Mutating a nanobody against a DUF503 domain-containing protein

The target was a DUF503 domain-containing protein from Calditrichota: MIVGILELELYLSGSDSLKYKRMILRSLRDRLRKKLNVSVAETALQEKWQRARLGIAVVSNRRAHADEVLQKAFALVDSVNEAEIIDHGFEYK

The starting nanobody, numbered sequentially along the chain, was: DVQLQASGGGSVQAGGSLRLSCVASQNISTLYTLGWYRQVPGSQRERVALIYEEDLIYAGSVEGRFTISRDNAKNSIYLQMNNLKPEDSAVYYCRALLGRIYWGQGTQVTVSS

Here is the predicted structure of the unmutated complex.
């Protein structure tokens, strides 16, 4: 069993409230879950209105499949105009 | 590793056009995203245009003036920049995503009024 983990730190330059940030993050989380069937949670920086840290995880029996899913997750987040990726990390267990 | 070579920068008067090119060391059809970013000294690098799957994504400040495209046979992406403004002056970088983010070397674009 392989657990793939992608951690992302996001900068939300247009965010002026926690409500706006949470709306953007909820939309992004829903897209990730629907398109890629991954687990998604905000893991840190919950009090910051222009910053967020997301954890994305997938379970697979093959590392190559887990990696492919996480690469697609990274690309999906990278495509969102409202957020910019400023740090990232991949981990496999 | 993916290597990216950007070119096509130069000086032009406002209202003019330039076409940037970026050649990748790998088949670009295997890359997850491809795009152009720009940076003015003292500012953060900003996204200008991005190819994601079938979608072309543009910064609002360049929409309608810039067109991103690709040629898979030449392993190249392009940025056609029309109706250039002094505000478009920056170092332009191509970027690709495959497992990590890869940056090309910058090419300077200077737009004089």
């Amino acid at each position: 069993m392989i657990v793939g983990i992608l951690e992302l730190e996001l900068y939300l330059s247009g965010s002026d409230s926690l409500k706006y940030k949470r709306m953007i993050l909820r939309s992004l989380r829903d897209r990730l879950r629907k398109k890629l069937n991954v687990s998604v949670a905000e893991t840190a920086l919950q009090e910051k209105w222009q910053r967020a840290r997301l954890g994305i995880a997938v379970v697979s029996n093959r590392r190559a499949h887990a990696d492919e899913v996480l690469q697609k997750a990274f690309a999906l987040v990278d495509s969102v105009n409202e957020a910019e990726i400023i740090d990232h990390g991949f981990e496999y267990k | 590793d993916v290597q990216l070579q950007a070119s096509g920068g130069g000086s032009v008067q406002a209202g003019g056009s330039l076409r940037l090119s970026c050649v990748a060391s790998q088949n670009i059809s295997t890359l997850y995203t491809l795009g152009w970013y720009r940076q003015v000294p003292g500012s953060q690098r900003e996204r200008v245009a991005l190819i994601y799957e079938e979608d072309l994504i543009y910064a609002g400040s360049v929409e309608g003036r810039f067109t991103i495209s690709r040629d898979n046979a030449k392993n190249s992406i392009y940025l056609q920049m029309n109706n250039l403004k002094p505000e478009d002056s920056a170092v332009y970088y191509c970027r690709a995503l495959l497992g990590r983010i890869y940056w090309g070397q910058g090419t300077q674009v200077t737009v004089s009024s």

All structures and binding outcomes described here were computed, not measured.

The first mutant was Y32N, in the nanobody's CDR1, where the tyrosine rested against Q71 and K72 on a target helix. When Y32N was introduced into the starting design, which served as the template, predicted binding weakened. No reliable pose emerged, but the small, polar asparagine probably could not cover those long side chains as a ring could.

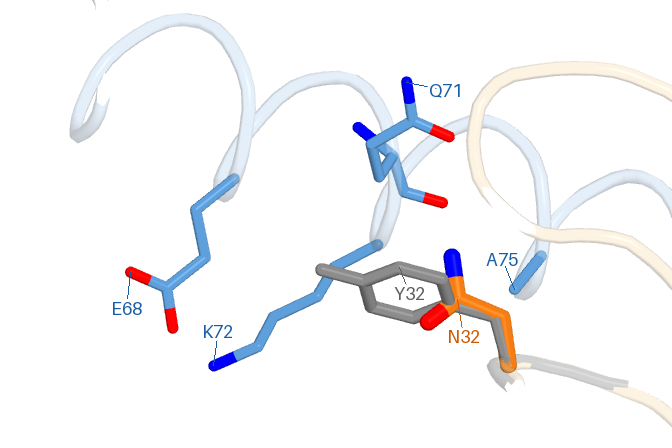
Y32N laid onto the template's pose near target E68, Q71, K72 and A75, with the old side chain gray, the new one orange and target residues blue. Dashes in these pictures mark polar contacts in a single prediction; the description keeps to bonds found in a majority of the models.

E53D shortened a CDR2 glutamate that formed a salt bridge with target K35. In this mutant, predicted recognition of the target was poorer than in the template. Its placement was uncertain. Aspartate keeps the charge but is one carbon shorter, so it may have struggled to reach the lysine.

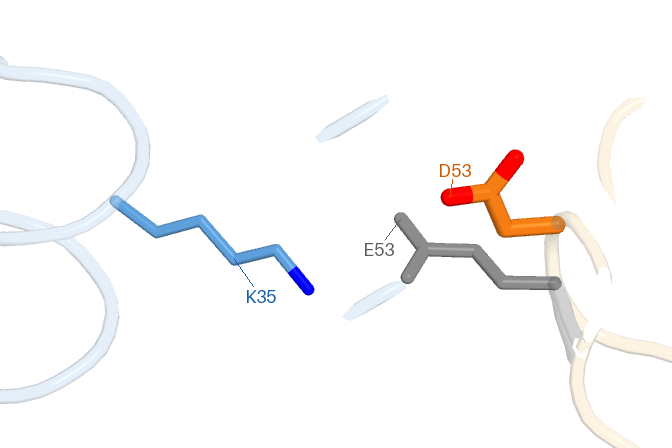
E53D beside target K35.

Y52M replaced the neighboring tyrosine, which hydrogen-bonded to target K35 and lay against A75, L76 and S79. On the prediction, I would call it a loss for binding. The mutant could not be placed with confidence. Methionine is hydrophobic, but it lacks the flat ring and the hydroxyl, either of which may have mattered.

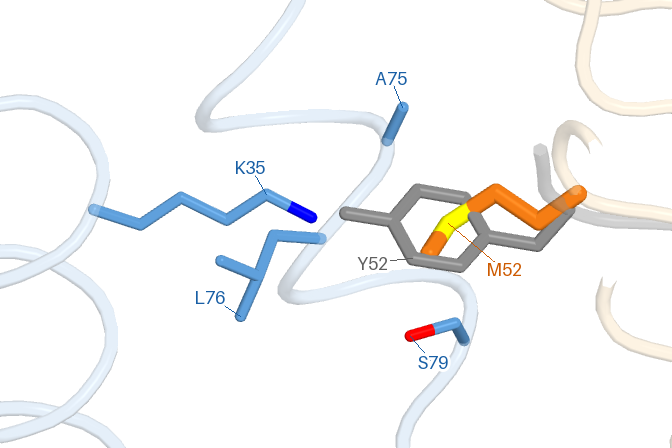
Y52M laid onto the template's pose, with target K35, A75, L76 and S79.

I28V trimmed a CDR1 residue that had no lasting contact with the target. The predicted change in binding was an increase, and I28V was carried into the template. The valine made no lasting contact either, although nanobody framework residue R47 gained a hydrogen bond to the backbone of target S79. The contacts do not explain how the mutation produced this gain.

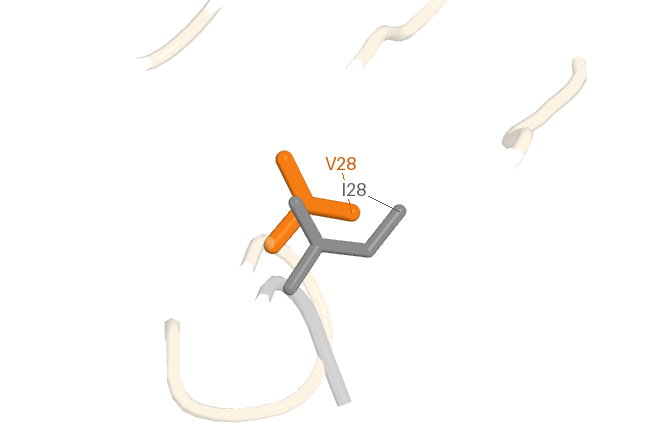
I28V, with no target residue close enough to be drawn.

L31D put a negative charge at another CDR1 position without steady target contact. The mutant's interface was predicted to bind worse than the template's. There was no dependable pose and no lost leucine contact to blame, so the cause remained unclear.

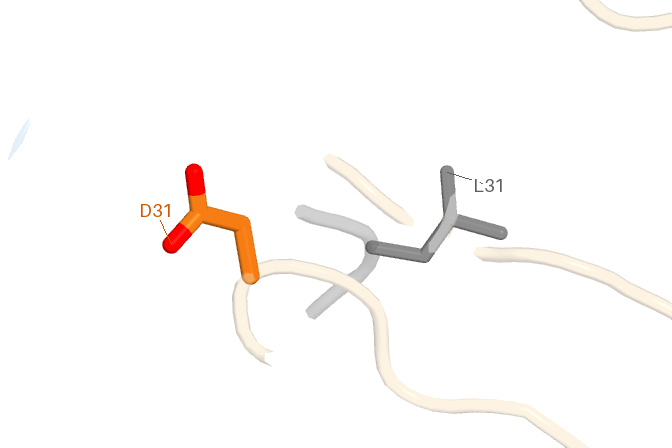
L31D laid onto the template's pose, with no target residue close enough to be drawn.

Next came L50S, at a CDR2 leucine that leaned on target S79. Binding dropped, according to the model. The serine no longer kept contact with the target, suggesting that the leucine's bulk was needed to fill the space beside the end of the helix.

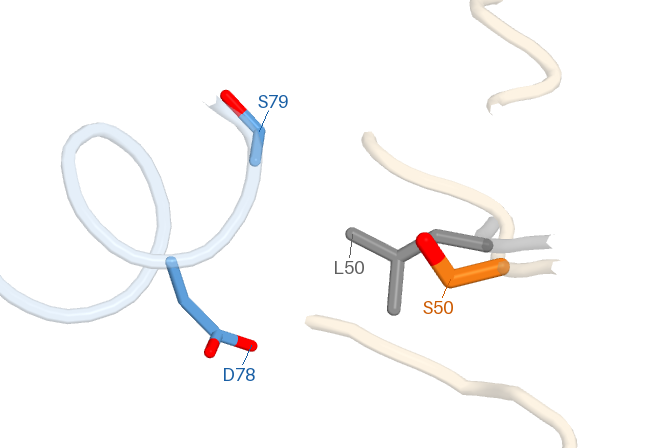
L50S near target D78 and S79.

Y52K returned to the CDR2 tyrosine that touched target K35, A75, L76 and S79. When it was introduced into the template, predicted binding weakened greatly. No trustworthy pose was found. Beyond removing the ring, as methionine had, lysine would bring a positive charge close to K35 and to a partly hydrophobic patch, which may explain the heavier penalty.

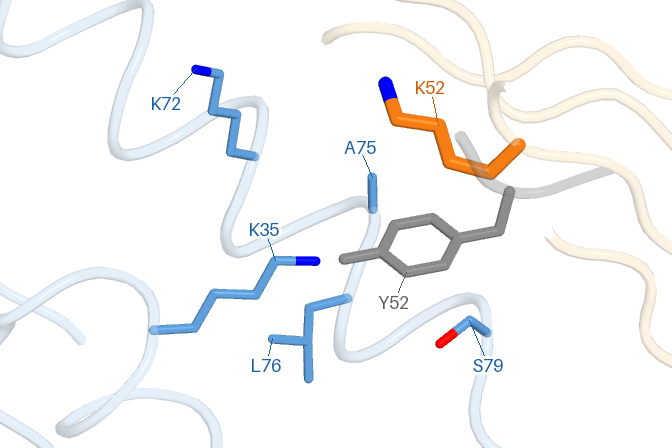
Y52K laid onto the template's pose, with target K35, K72, A75, L76 and S79.

G99W placed a large side chain on a CDR3 glycine whose only contact was a backbone hydrogen bond to target Q71. In this mutant, predicted recognition was greatly improved, and G99W joined I28V in the template. The tryptophan kept that bond, added a backbone hydrogen bond to H88, and packed against D67, Q71 and F90. It probably helped by covering unused surface between the target's helix and a strand. Other contacts shifted too: nanobody L97 traded target A75 for D78, while I57 let go of target S79 and I101 of target F74.

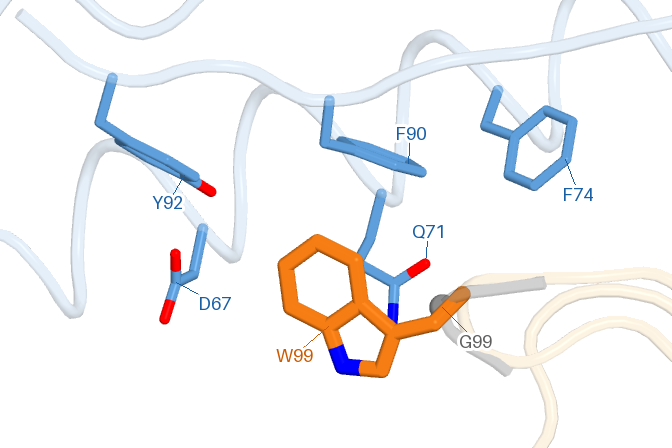
G99W among target D67, Q71, F74, F90 and Y92.

R95A removed the CDR3 arginine that formed a salt bridge with target D78. I would call it a heavy loss for predicted binding. The alanine had no stable contact with the target, and the nanobody adopted a different pose. The charge pair therefore seemed to help set the orientation of the whole binder.

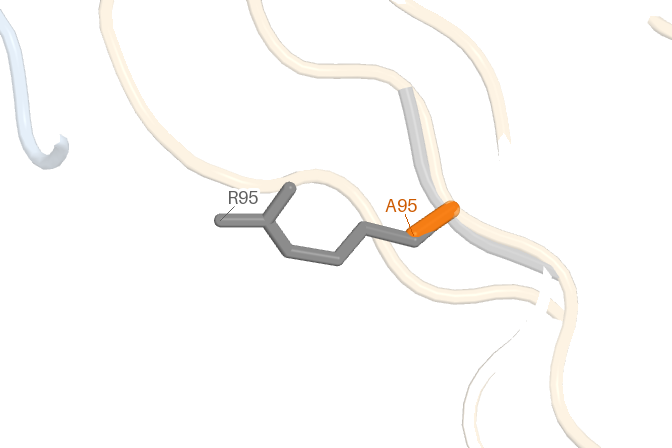
R95A with the old binder laid onto the new pose, and no target residue close enough to be drawn.

L97A shrank the CDR3 leucine that sat against target F74 and D78. The predicted change in binding was a large decrease. The alanine reached only F74. Nanobody L98 and I101 picked up contacts with target Q71 and H88, respectively, but Y32 lost target A75, R47 lost its bond to the S79 backbone, and Y52 lost its bond to K35. A sizeable hydrophobic side chain here apparently helped seat the surrounding interface.

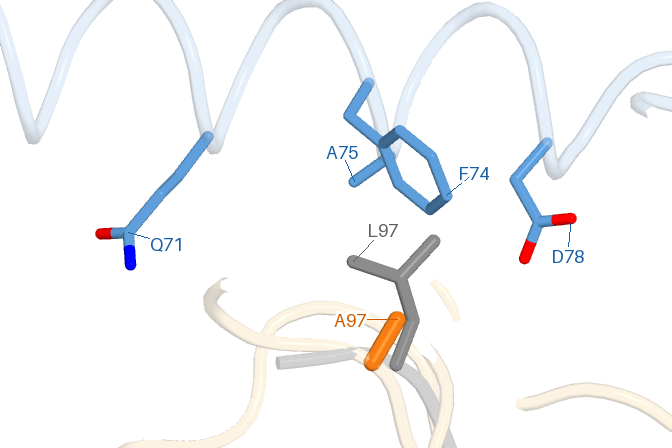
L97A facing target Q71, F74, A75 and D78.

I101Y changed a CDR3 isoleucine that by now only grazed target D78 and I85. The mutant's interface was predicted to bind better, so the template became I28V/G99W/I101Y. The tyrosine both packed against D78 and hydrogen-bonded to it. Nanobody R47 gained a salt bridge with D78 while giving up its bond to the S79 backbone, and I57 and L97 regained target S79 and A75, respectively. The likely benefit was a longer, rigid side chain that added a polar partner for the target's aspartate.

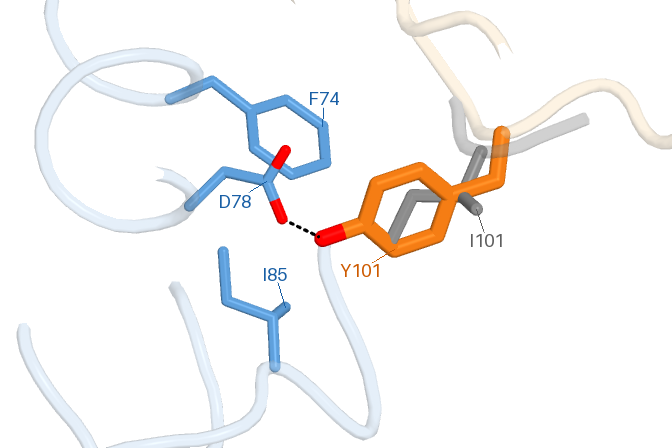
I101Y near target F74, D78 and I85.

Y101Q then exchanged that tyrosine, with its packing and hydrogen bond to target D78, for glutamine. Binding fell sharply in the model, and no pose could be assigned with confidence. Glutamine can donate hydrogen bonds, but it is shorter and more flexible. Since both hydrophobic isoleucine and polar glutamine fared worse, tyrosine's combination of ring and hydroxyl was probably what suited this spot.

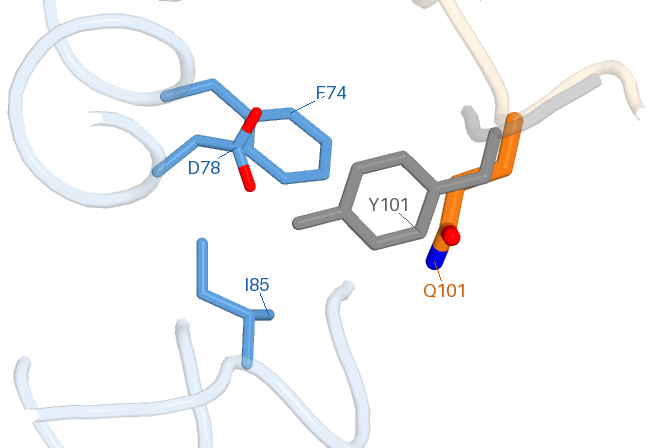
Y101Q laid onto the template's pose, with target F74, D78 and I85.

Y32S revisited the CDR1 tyrosine, which in this template covered target A75 as well as Q71 and K72. When it was introduced, predicted binding weakened. The serine formed a hydrogen bond to Q71, but the ring's packing was gone, and nanobody L97 lost contact with A75. One new hydrogen bond apparently did not make up for the uncovered surface.

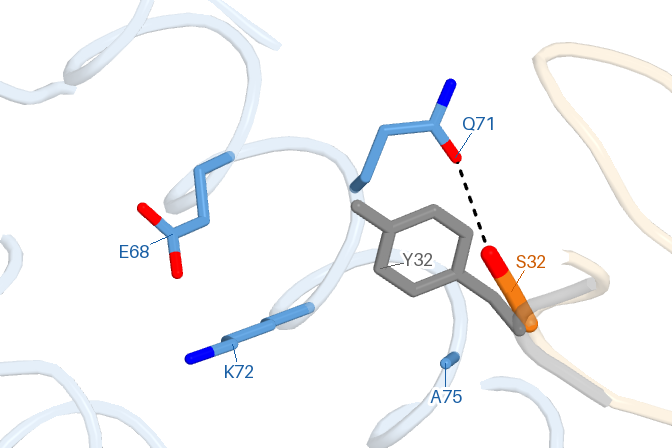
Y32S near target E68, Q71, K72 and A75.

T33F enlarged the adjacent CDR1 threonine, which nestled against target A75 and D78 and hydrogen-bonded to the latter. In this mutant, predicted recognition was far poorer than in the template. The pose was unresolved. Phenylalanine cannot supply the threonine's hydrogen bond, and its ring was probably too large for a position so close to the helix.

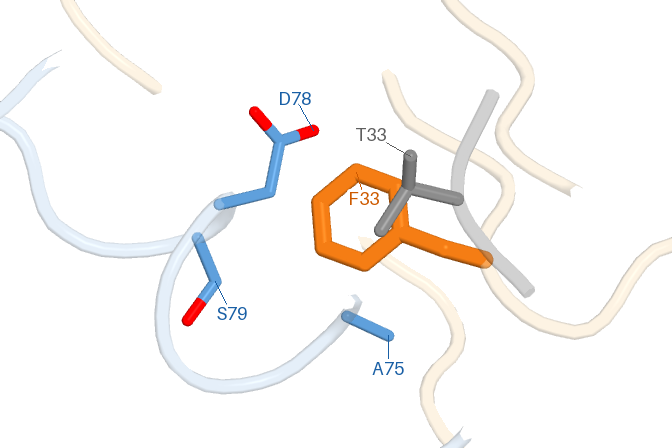
T33F beside target A75, D78 and S79.

Y52D put an acid in place of the CDR2 tyrosine, whose contacts in this template were with target A75, L76 and S79. On the prediction, I would call it a major loss for binding. The nanobody moved to a different pose, where the aspartate touched target M23 and formed a salt bridge with R26. Together with the methionine and lysine mutants, this suggested that the original patch favored an aromatic ring and tolerated charge of either sign especially poorly.

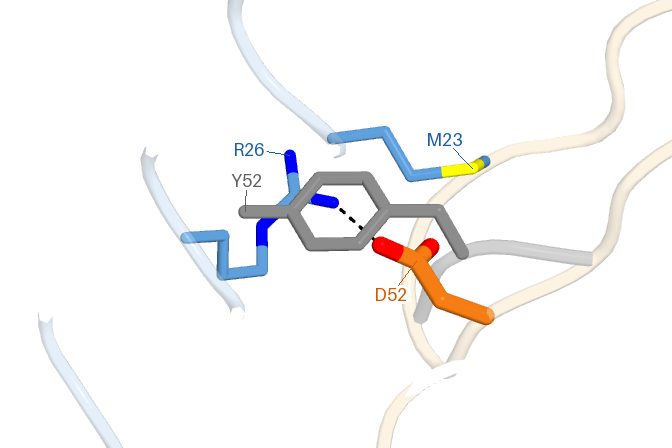
Y52D with the old binder laid onto the new pose, near target M23 and R26.

Y32T substituted threonine for the CDR1 tyrosine lying across target Q71, K72 and A75. The predicted change in binding was a decrease. The threonine only brushed Q71 and A75. Like asparagine and serine, it was probably too small to span this stretch of the helix.

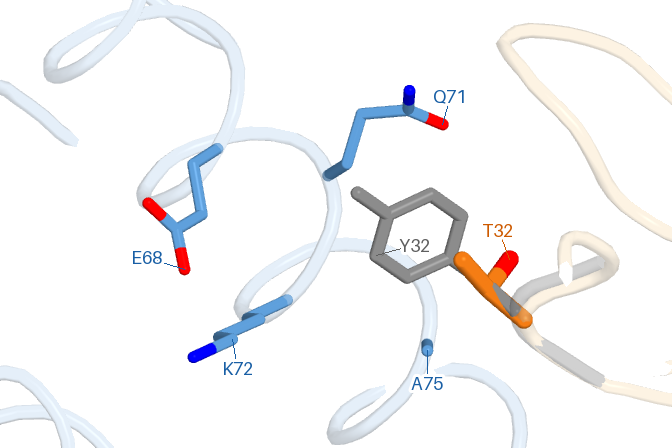
Y32T near target E68, Q71, K72 and A75.

L97M altered the CDR3 leucine, now in contact with target F74, A75 and D78. The mutant's interface was predicted to bind about as well as the template's, and the leucine was kept. Methionine held on to F74 and A75, though not D78. Set beside the alanine result, this suggested that hydrophobic bulk mattered more here than exact shape.

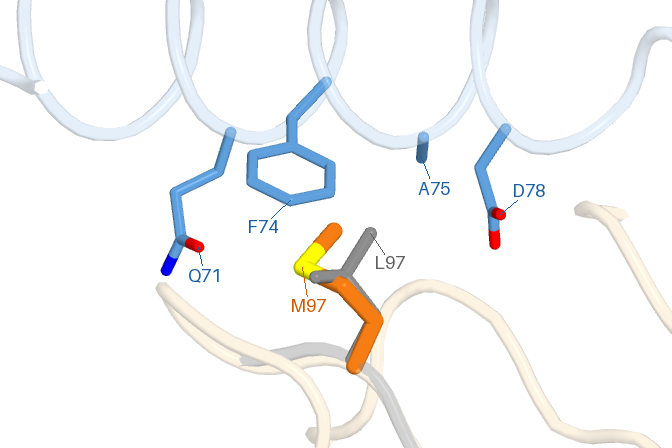
L97M facing target Q71, F74, A75 and D78.

The best design overall was I28V/G99W/I101Y. It had a confidently modelled interface and was predicted to bind far better than the starting nanobody. Its sequence was: DVQLQASGGGSVQAGGSLRLSCVASQNVSTLYTLGWYRQVPGSQRERVALIYEEDLIYAGSVEGRFTISRDNAKNSIYLQMNNLKPEDSAVYYCRALLWRYYWGQGTQVTVSS

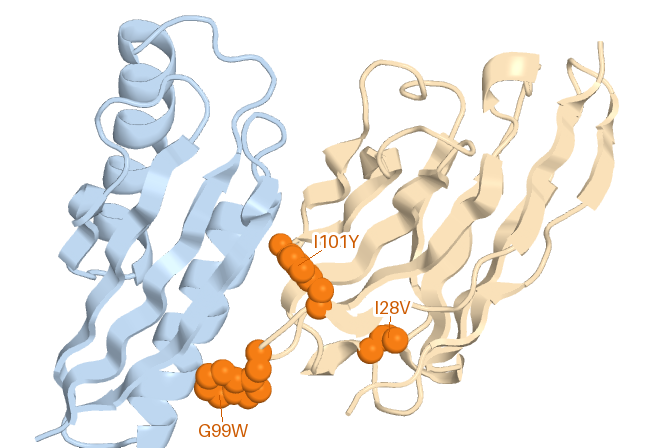
The whole final complex, with the target pale blue, the nanobody pale orange and the side chains that differ from the start as orange spheres.

The predictions favor a binder that covers the target helix from D67 to S79 and surrounds D78 with polar partners. In the best design, that aspartate received salt bridges from nanobody R95 and R47 and hydrogen bonds from T33 and Y101. These mutants support an arginine at nanobody position 95, a small hydroxyl-bearing residue at 33 and a tyrosine at 101. R47 also hydrogen-bonded to target N81, but was never mutated.

Around this polar center, the predictions favor broad packing. That means a tyrosine at nanobody position 32 over target Q71, K72 and A75, another at 52 over A75, L76 and S79, a leucine at 50 against S79, and a leucine or methionine at 97 against F74 and A75. The largest predicted gain came from a tryptophan at 99, which extended the interface to the target strand carrying H88 and F90. Target K35 was better served by glutamate than by aspartate at nanobody position 53.

The predictions argue against shrinking these packing residues, removing the arginine at 95, placing a charge at 52 or putting a bulky ring at 33. Positions without steady target contact also deserve care, since valine at 28 improved predicted binding and aspartate at 31 weakened it, for reasons the contacts did not reveal.